A phenylalanine on one of the target's helices lay at the heart of this site, with both helices of a 63-residue minibinder resting against it. The target was a bacterial cytokinin riboside 5'-monophosphate phosphoribohydrolase. Every structure and effect on binding described here was computed, not measured.

Target sequence: MRSLCVFCGSSPGRSPSYAAAVASLGAALAARGTRVVYGGARVGTMGVLAEATLAAGGEVVGVIPQHLMDDEVGHDGLTELHVVGSMHERKALMADLADGFVALPGGMGTLDELAEILTWAQLGLHRKPVGALDVDGYWQPLLAFLDHARDEEFLRPAHRELLIARPTVDALLDALEAHAPADGDAPDAWVDR

Starting binder: GDDEDELDRMQFFLLMFIIVLRMKLAETKDPRIRRALMDMLRAAVRWYEEVRRAREAAEGDNS

Modelled complex:
């Protein structure tokens, strides 16, 4: 994978384990030569990710709506920063720039982004791998829900497998690389969202 | 591992997830995306009711 979109939040969360895992992810992506695409902010885990990736010599591309530049404190030290007109454009551009997706522990905004990209994968609108970094079991409630939805036949078994979750950075990244689509897969004609 | 703590975490997650799904449905126009979101929402609401009942049963064990 050349580029990974990371969904993360403006809050650092309660546990120092979250920030540590985020920093480890940034450093690991830099070491693998994988470009980070994220929300473009300096607040919360977004800032931790960007700083850790840059400090390790990696490339970071941010996407931030104009109206959130002040509130999220747009990062001015990134490889690239794209300023867009809306949250919708932010999510669309982040997805277009990436070869895969990872959700870090986060709140409603992170869950919104994850639900959207999984729904698109379920419908065949993309074939890019989708991961979650399950720090201290943060994502276990979601995984249990998806298992239950599969067992109750609201979700096909193949679609349950669209979300790859691992408790450690290297295990997650290895699993995402193994699920990367073959050459010539899907011309990504992203429909309007 | 406390069973009540796990049920509390699941219940809180499902409430948050239901809110997110309802907000996405309000914003989404594509009928295929809407159907997938509705299926996920129905599953989340059903699971929420199961978690709520499991919590009540665990609390009732002291009766």
């Amino acid at each position: 994978m050349r580029s990974l979109c990371v969904f993360c939040g403006s809050s650092p969360g309660r546990s120092p384990s979250y920030a540590a895992a985020v920093a480890s992810l940034g450093a690991a992506l830099a070491a693998r030569g994988t470009r980070v695409v994220y929300g473009g902010a300096r607040v919360g885990t977004m800032g931790v990710l960007a700083e850790a990736t840059l400090a390790a010599g990696g490339e970071v591309v941010g996407v931030i709506p104009q109206h959130l530049m002040d509130d999220e404190v747009g990062h001015d030290g990134l490889t690239e920063l794209h300023v867009v007109g809306s949250m919708h454009e932010r999510k669309a551009l982040m997805a277009d720039l990436a070869d895969g997706f990872v959700a870090l522990p986060g709140g409603m905004g992170t869950l919104d982004e994850l639900a959207e990209i999984l729904t698109w994968a379920q419908l065949g609108l993309h074939r890019k791998p989708v991961g979650a970094l399950d720090v201290d079991g943060y994502w276990q409630p979601l995984l249990a829900f998806l298992d239950h939805a599969r067992d109750e036949e609201f979700l096909r078994p193949a679609h349950r497998e669209l979300l790859i979750a691992r408790p450690t950075v290297d295990a997650l990244l290895d699993a995402l690389e193994a699920h990367a689509p073959a050459d010539g897969d899907a011309p990504d004609a992203w429909v309007d969202r | 591992g406390d069973d009540e703590d796990e049920l509390d975490r699941m219940q809180f997650f499902l409430l948050m997830f239901i809110i997110v799904l309802r907000m996405k449905l309000a914003e989404t126009k594509d009928p295929r995306i809407r159907r997938a979101l509705m299926d996920m929402l129905r599953a989340a609401v059903r699971w929420y009711e199961e978690v709520r009942r499991a919590r009540e049963a665990a609390e009732g064990d002291n009766s």

That phenylalanine was F145, and the binder surrounded it with L14 and F17 from its first helix and M40, A43, A44 and W47 from its second. The first helix also covered the target's M108 and L111, while the second reached L123 and F154. All mutations below were in the binder, and every residue numbered above 63 belongs to the target.

With A43R and R46D in place, predicted binding fell sharply. On the second helix, R43 still touched the target's F145 and F154, as alanine had, but D46 lost the old arginine's contact with F154. That loss, or a bulky charge beside two aromatic rings, could have been responsible. The starting design stayed.

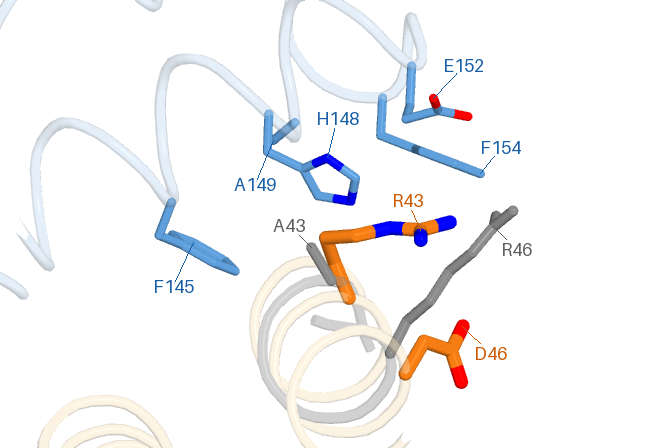
A43R and R46D near the target's F145, H148 and F154, with old side chains in gray, new ones in orange and target residues in blue. Only one of the repeated predictions is pictured each time, with dashes for its possible hydrogen bonds; the discussion ignores those that don't recur across predictions.

M40W with W47F likely made the binder tighter, according to the prediction. M40 had touched F145, whereas W40 reached L118, T119 and L146 and hydrogen-bonded to Q122. Tryptophan offers a broad nonpolar face and an NH donor, which plausibly suited this mixed surface. Farther along the second helix, F47 kept F145 and H148 and added A144. Neither mutation was tested alone, and both were carried forward in the best design so far.

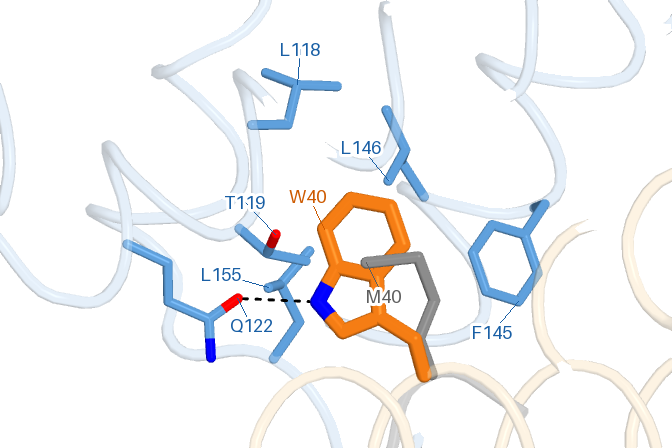
M40W among the target's L118, T119, Q122, F145 and L146.

Checked in silico, M16Q with D30H looked like a wash. On the first helix, Q16 kept methionine's contact with M108 but lost L111. In the binder's loop, H30 reached the target's R193, where aspartate had lacked a steady partner. A small loss and gain may have cancelled, and neither mutation was kept.

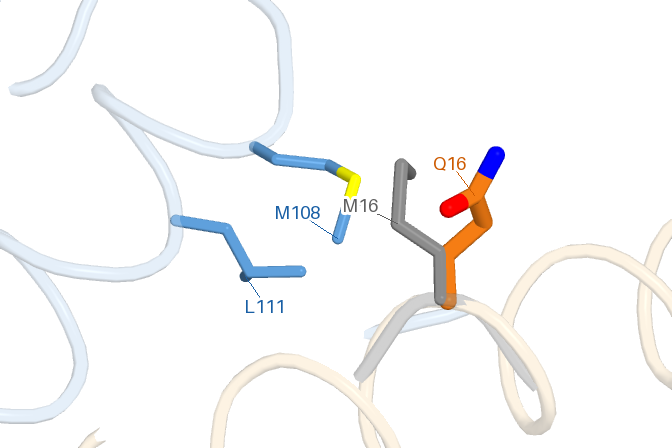
M16Q beside the target's M108 and L111.

Modeling suggested that the binder retained its affinity after A36T and E50K, both on the second helix. Threonine lay against T119 and L123 just as alanine had. E50 had hydrogen-bonded to H148 while sitting near the negatively charged E152, and K50 only grazed H148. Relief from repulsion may have offset the lost bond. The pair was set aside.

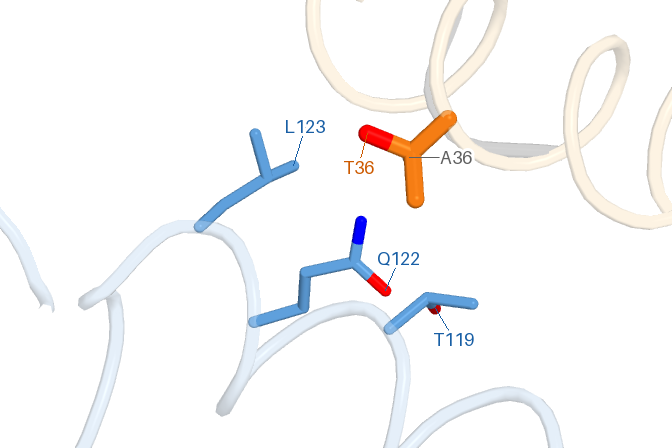
A36T beside the target's T119, Q122 and L123.

The next candidate, M16L with K24I, greatly weakened predicted binding and was dropped. M16 had covered M108 and L111, and K24, farther along the first helix, had formed salt bridges with D112 and E116. The variant could not be placed reliably on the target, so its contacts were unknown. Removing a positive charge from that acidic patch was a plausible cause, though M16L may have contributed.

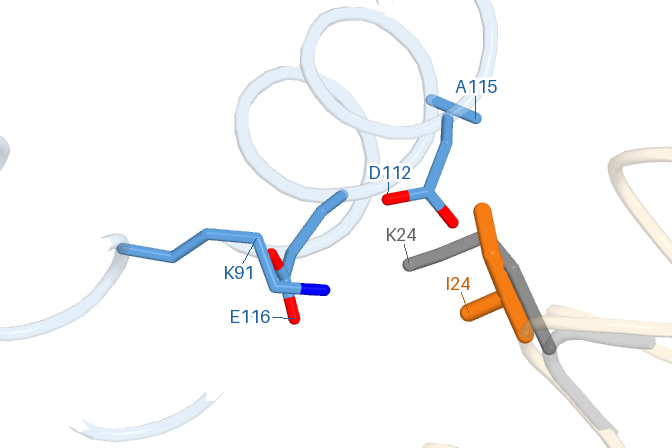
K24I, laid onto the earlier design's pose, near the target's K91, D112 and E116.

The computed interface for L14V with I19P was about as good as that of the best design so far. The shorter V14 lost steady contact with F145, and P19 only brushed M108, where isoleucine had rested. Proline also tends to disturb a helix, but the binder's F13, M16 and F17 gained contacts with F145, G107 and A115, respectively, perhaps compensating. Neither mutation went forward.

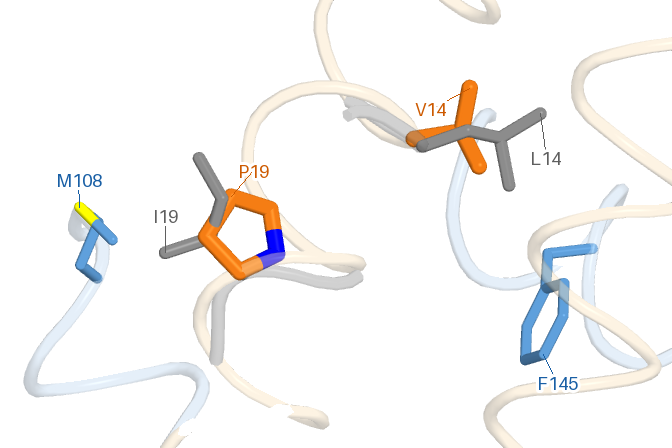
I19P and L14V with the target's M108 and F145.

With M10F and A36E in place, modeled binding fell. Early in the first helix, F10 kept methionine's contacts with P141 and A144 but lost F145. E36 stayed against T119 and L123 and added a hydrogen bond to Q122. The lost contact, or the cost of partly burying a carboxylate, may have outweighed that bond, and the candidate was discarded.

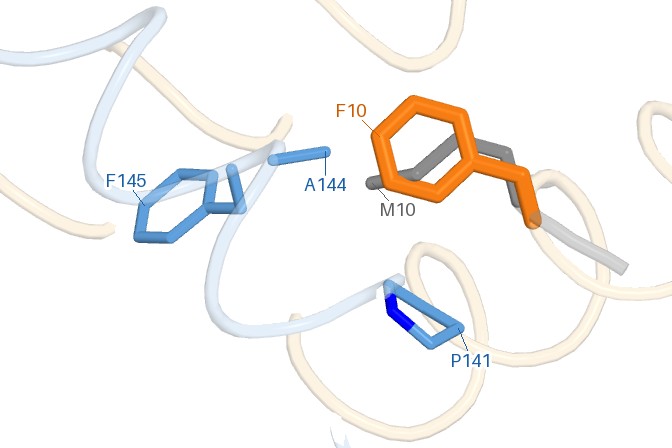
M10F beside the target's P141, A144 and F145.

L21Y with A43G was predicted to make a much looser binder. On the first helix, Y21 settled against A115, which leucine had scarcely reached. G43, however, lost alanine's contacts with A149 and F154 and only skimmed F145, while the binder's M16, R32 and A36 each lost a contact too. Glycine may have left a gap and loosened the helix, or the larger tyrosine may have shifted the fit. Both were rejected.

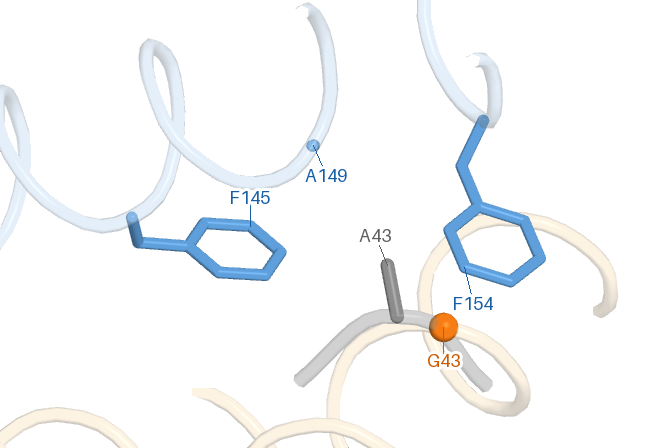
A43G facing the target's F145, A149 and F154.

In silico, K24R with D39M looked like neither an upgrade nor a downgrade. Arginine preserved lysine's salt bridges to D112 and E116, as well as its closeness to the target's positive K91, suggesting that either basic side chain could serve. On the second helix, M39 leaned on F154, which aspartate had hardly touched. Other contacts came and went, and the best design so far stood.

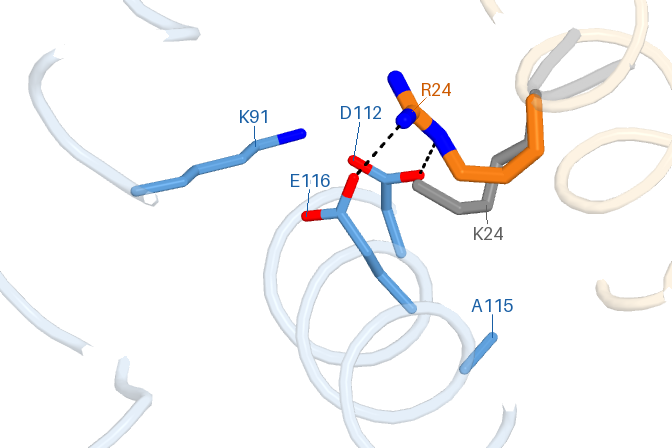
K24R near the target's K91, D112 and E116.

Modeling suggested that F17A with W40P cost the binder much of its affinity. F17 had lain against L111 and F145, and W40 had spanned L118, T119 and L146 while bonding to Q122. No dependable pose emerged for this candidate, which was abandoned. Removing two large rings probably hollowed out the interface, and proline may also have distorted the second helix.

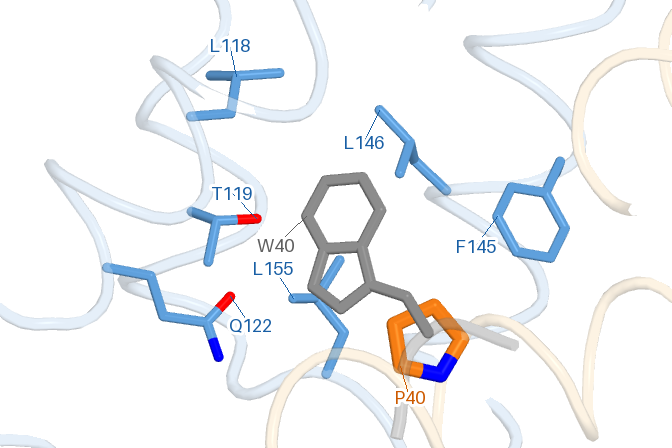
W40P with the target's L118, T119, Q122 and L146.

Another pair, K24N and A44Q, also weakened predicted binding severely and was not kept. Again the binder's placement was too uncertain to read contacts from. Asparagine lacked the charge that had paired K24 with D112 and E116, consistent with the isoleucine and arginine results. But glutamine might also have crowded F145, where the small A44 had fitted, so the blame could not be assigned.

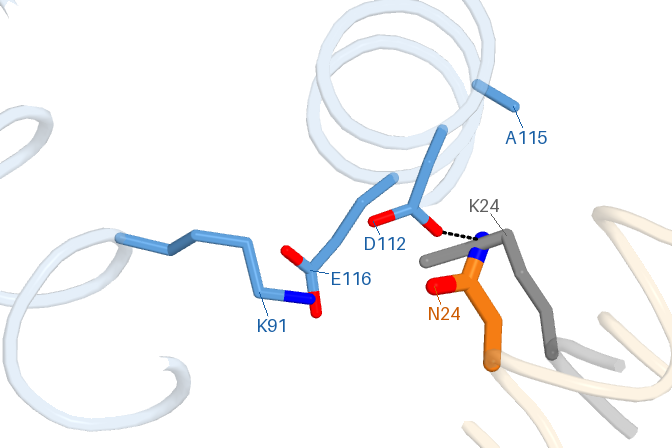
K24N near the target's K91, D112 and E116.

For A36I with F47L, the modeled interface was roughly level with the best design so far. I36 added Q122 to alanine's contacts, while L47 held F145 and H148 but gave up A144. Elsewhere, the binder's W40 gained A115 but lost L146 and its hydrogen bond to Q122, hinting that this bond was not indispensable. Neither mutation was adopted.

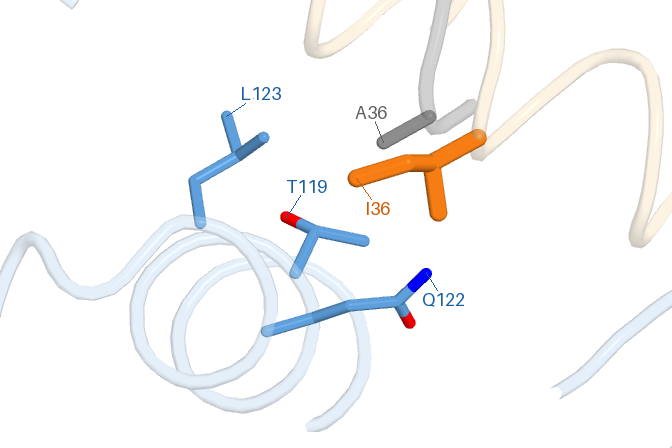
A36I against the target's T119, Q122 and L123.

With A36L and A43S in place, predicted binding stayed level. Leucine, like isoleucine, reached Q122 as well as T119 and L123. Serine kept alanine's contacts with F145, A149 and F154. Set beside the arginine and glycine candidates, this suggested that position 43 suited a small side chain, though none of those mutations came alone. The best design so far was unchanged.

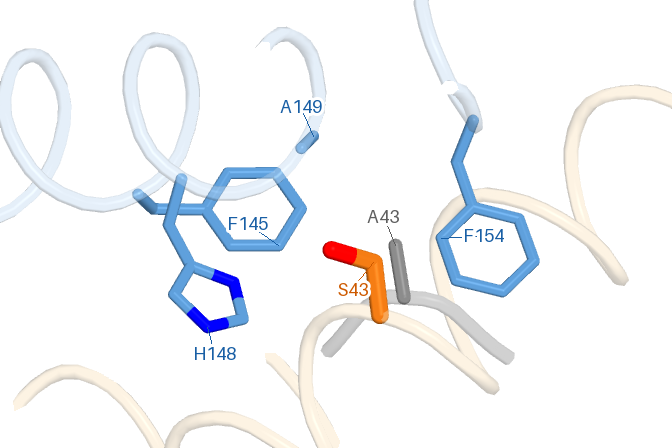
A43S facing the target's F145, A149 and F154.

A36P with F47W likely made the binder looser in the model, and the pair was dropped. Both residues kept their predecessors' partners, T119 and L123 for P36 and A144, F145 and H148 for W47. The losses came elsewhere, as the binder's R32 left L123, I33 left L125 and W40 lost its bond to Q122. Proline may have bent the second helix, although restoring the bulkier tryptophan could also have mattered.

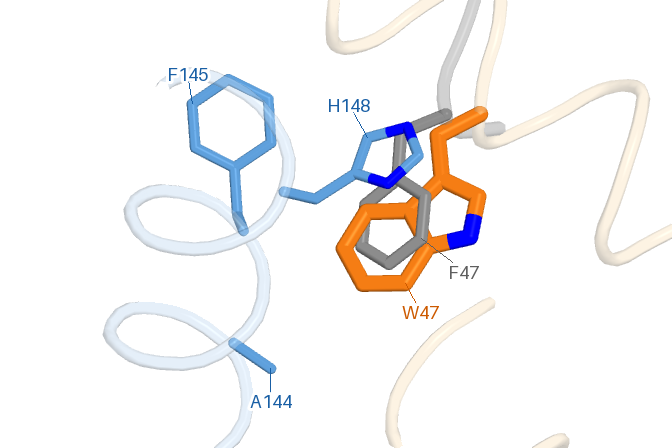
F47W beside the target's A144, F145 and H148.

Checked computationally, F17L with R46S looked like an upgrade. L17 touched L111 and F145 just as phenylalanine had, while S46 exchanged arginine's contact with F154 for a hydrogen bond to H148. The binder's W40 gained A115 and F145, and its E50 no longer sat close to the like-charged E152. The smaller leucine may have let W40 settle in, or the new bond may have improved the seating of the second helix. Both mutations joined the best design so far.

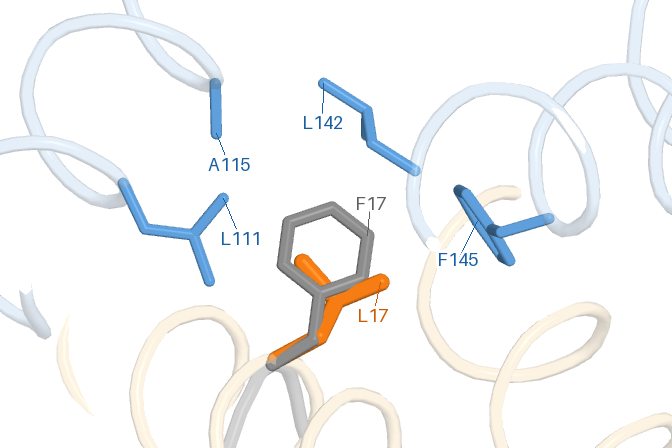
F17L among the target's L111, A115, L142 and F145.

Modeling indicated that affinity held steady after R32L and D61R. Near the start of the second helix, leucine rested on L123 as arginine had, so that contact seemed not to need a charge. At the far end, position 61 had no steady partner before or after. The binder's A36 lost T119, and the pair was left behind.

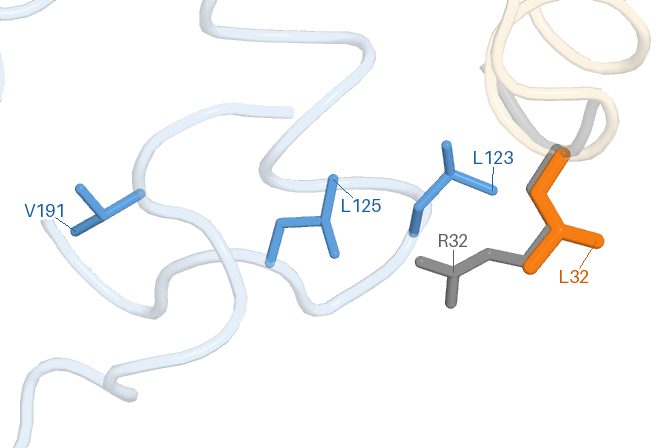
R32L near the target's L123, L125 and V191.

Combining D30H with A36T left predicted binding about where it was. The loop histidine found the target's V191, where aspartate had made no lasting contact, and T36 added Q122 to T119 and L123. Meanwhile K24 lost some packing against D112. The extra contacts brought no clear benefit, and neither mutation was retained.

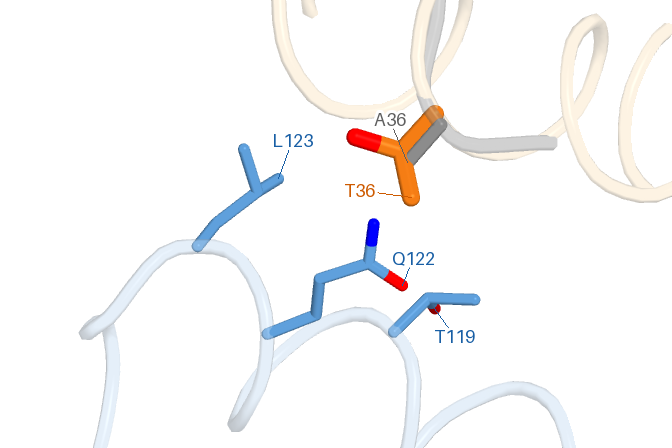
A36T with the target's T119, Q122 and L123.

The best design overall carried F17L, M40W, R46S and W47F. It had a confidently modeled interface and was predicted to bind far better than the starting binder.

Final binder: GDDEDELDRMQFFLLMLIIVLRMKLAETKDPRIRRALMDWLRAAVSFYEEVRRAREAAEGDNS

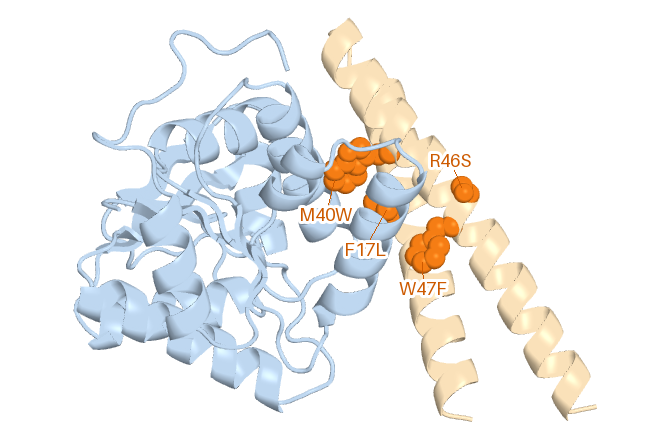
The whole final complex, with the target in pale blue, the binder in pale orange and side chains that differ from the start as orange spheres.

For this target, the predictions favored a nonpolar surface wrapped around F145, supplied by the binder's M10, L14, L17, W40, A43, A44 and F47. The binder's F13, M16, I19 and V20 extended it over the target's M108 and L111. Size appeared to matter by position: a large tryptophan at 40, leucine at 17, phenylalanine or leucine at 47, and a small alanine or serine at 43. Position 36 tolerated alanine, threonine, isoleucine or leucine.

Around that core, the predictions favored lysine or arginine at binder position 24, facing the target's D112 and E116, and a serine at 46 within hydrogen-bonding reach of H148. Because mutations came in pairs, these preferences remained inferences, as did the choices to avoid: a neutral residue at 24, arginine or glycine at 43, glutamate or proline at 36, and stripping the large nonpolar side chains from 17 and 40 together.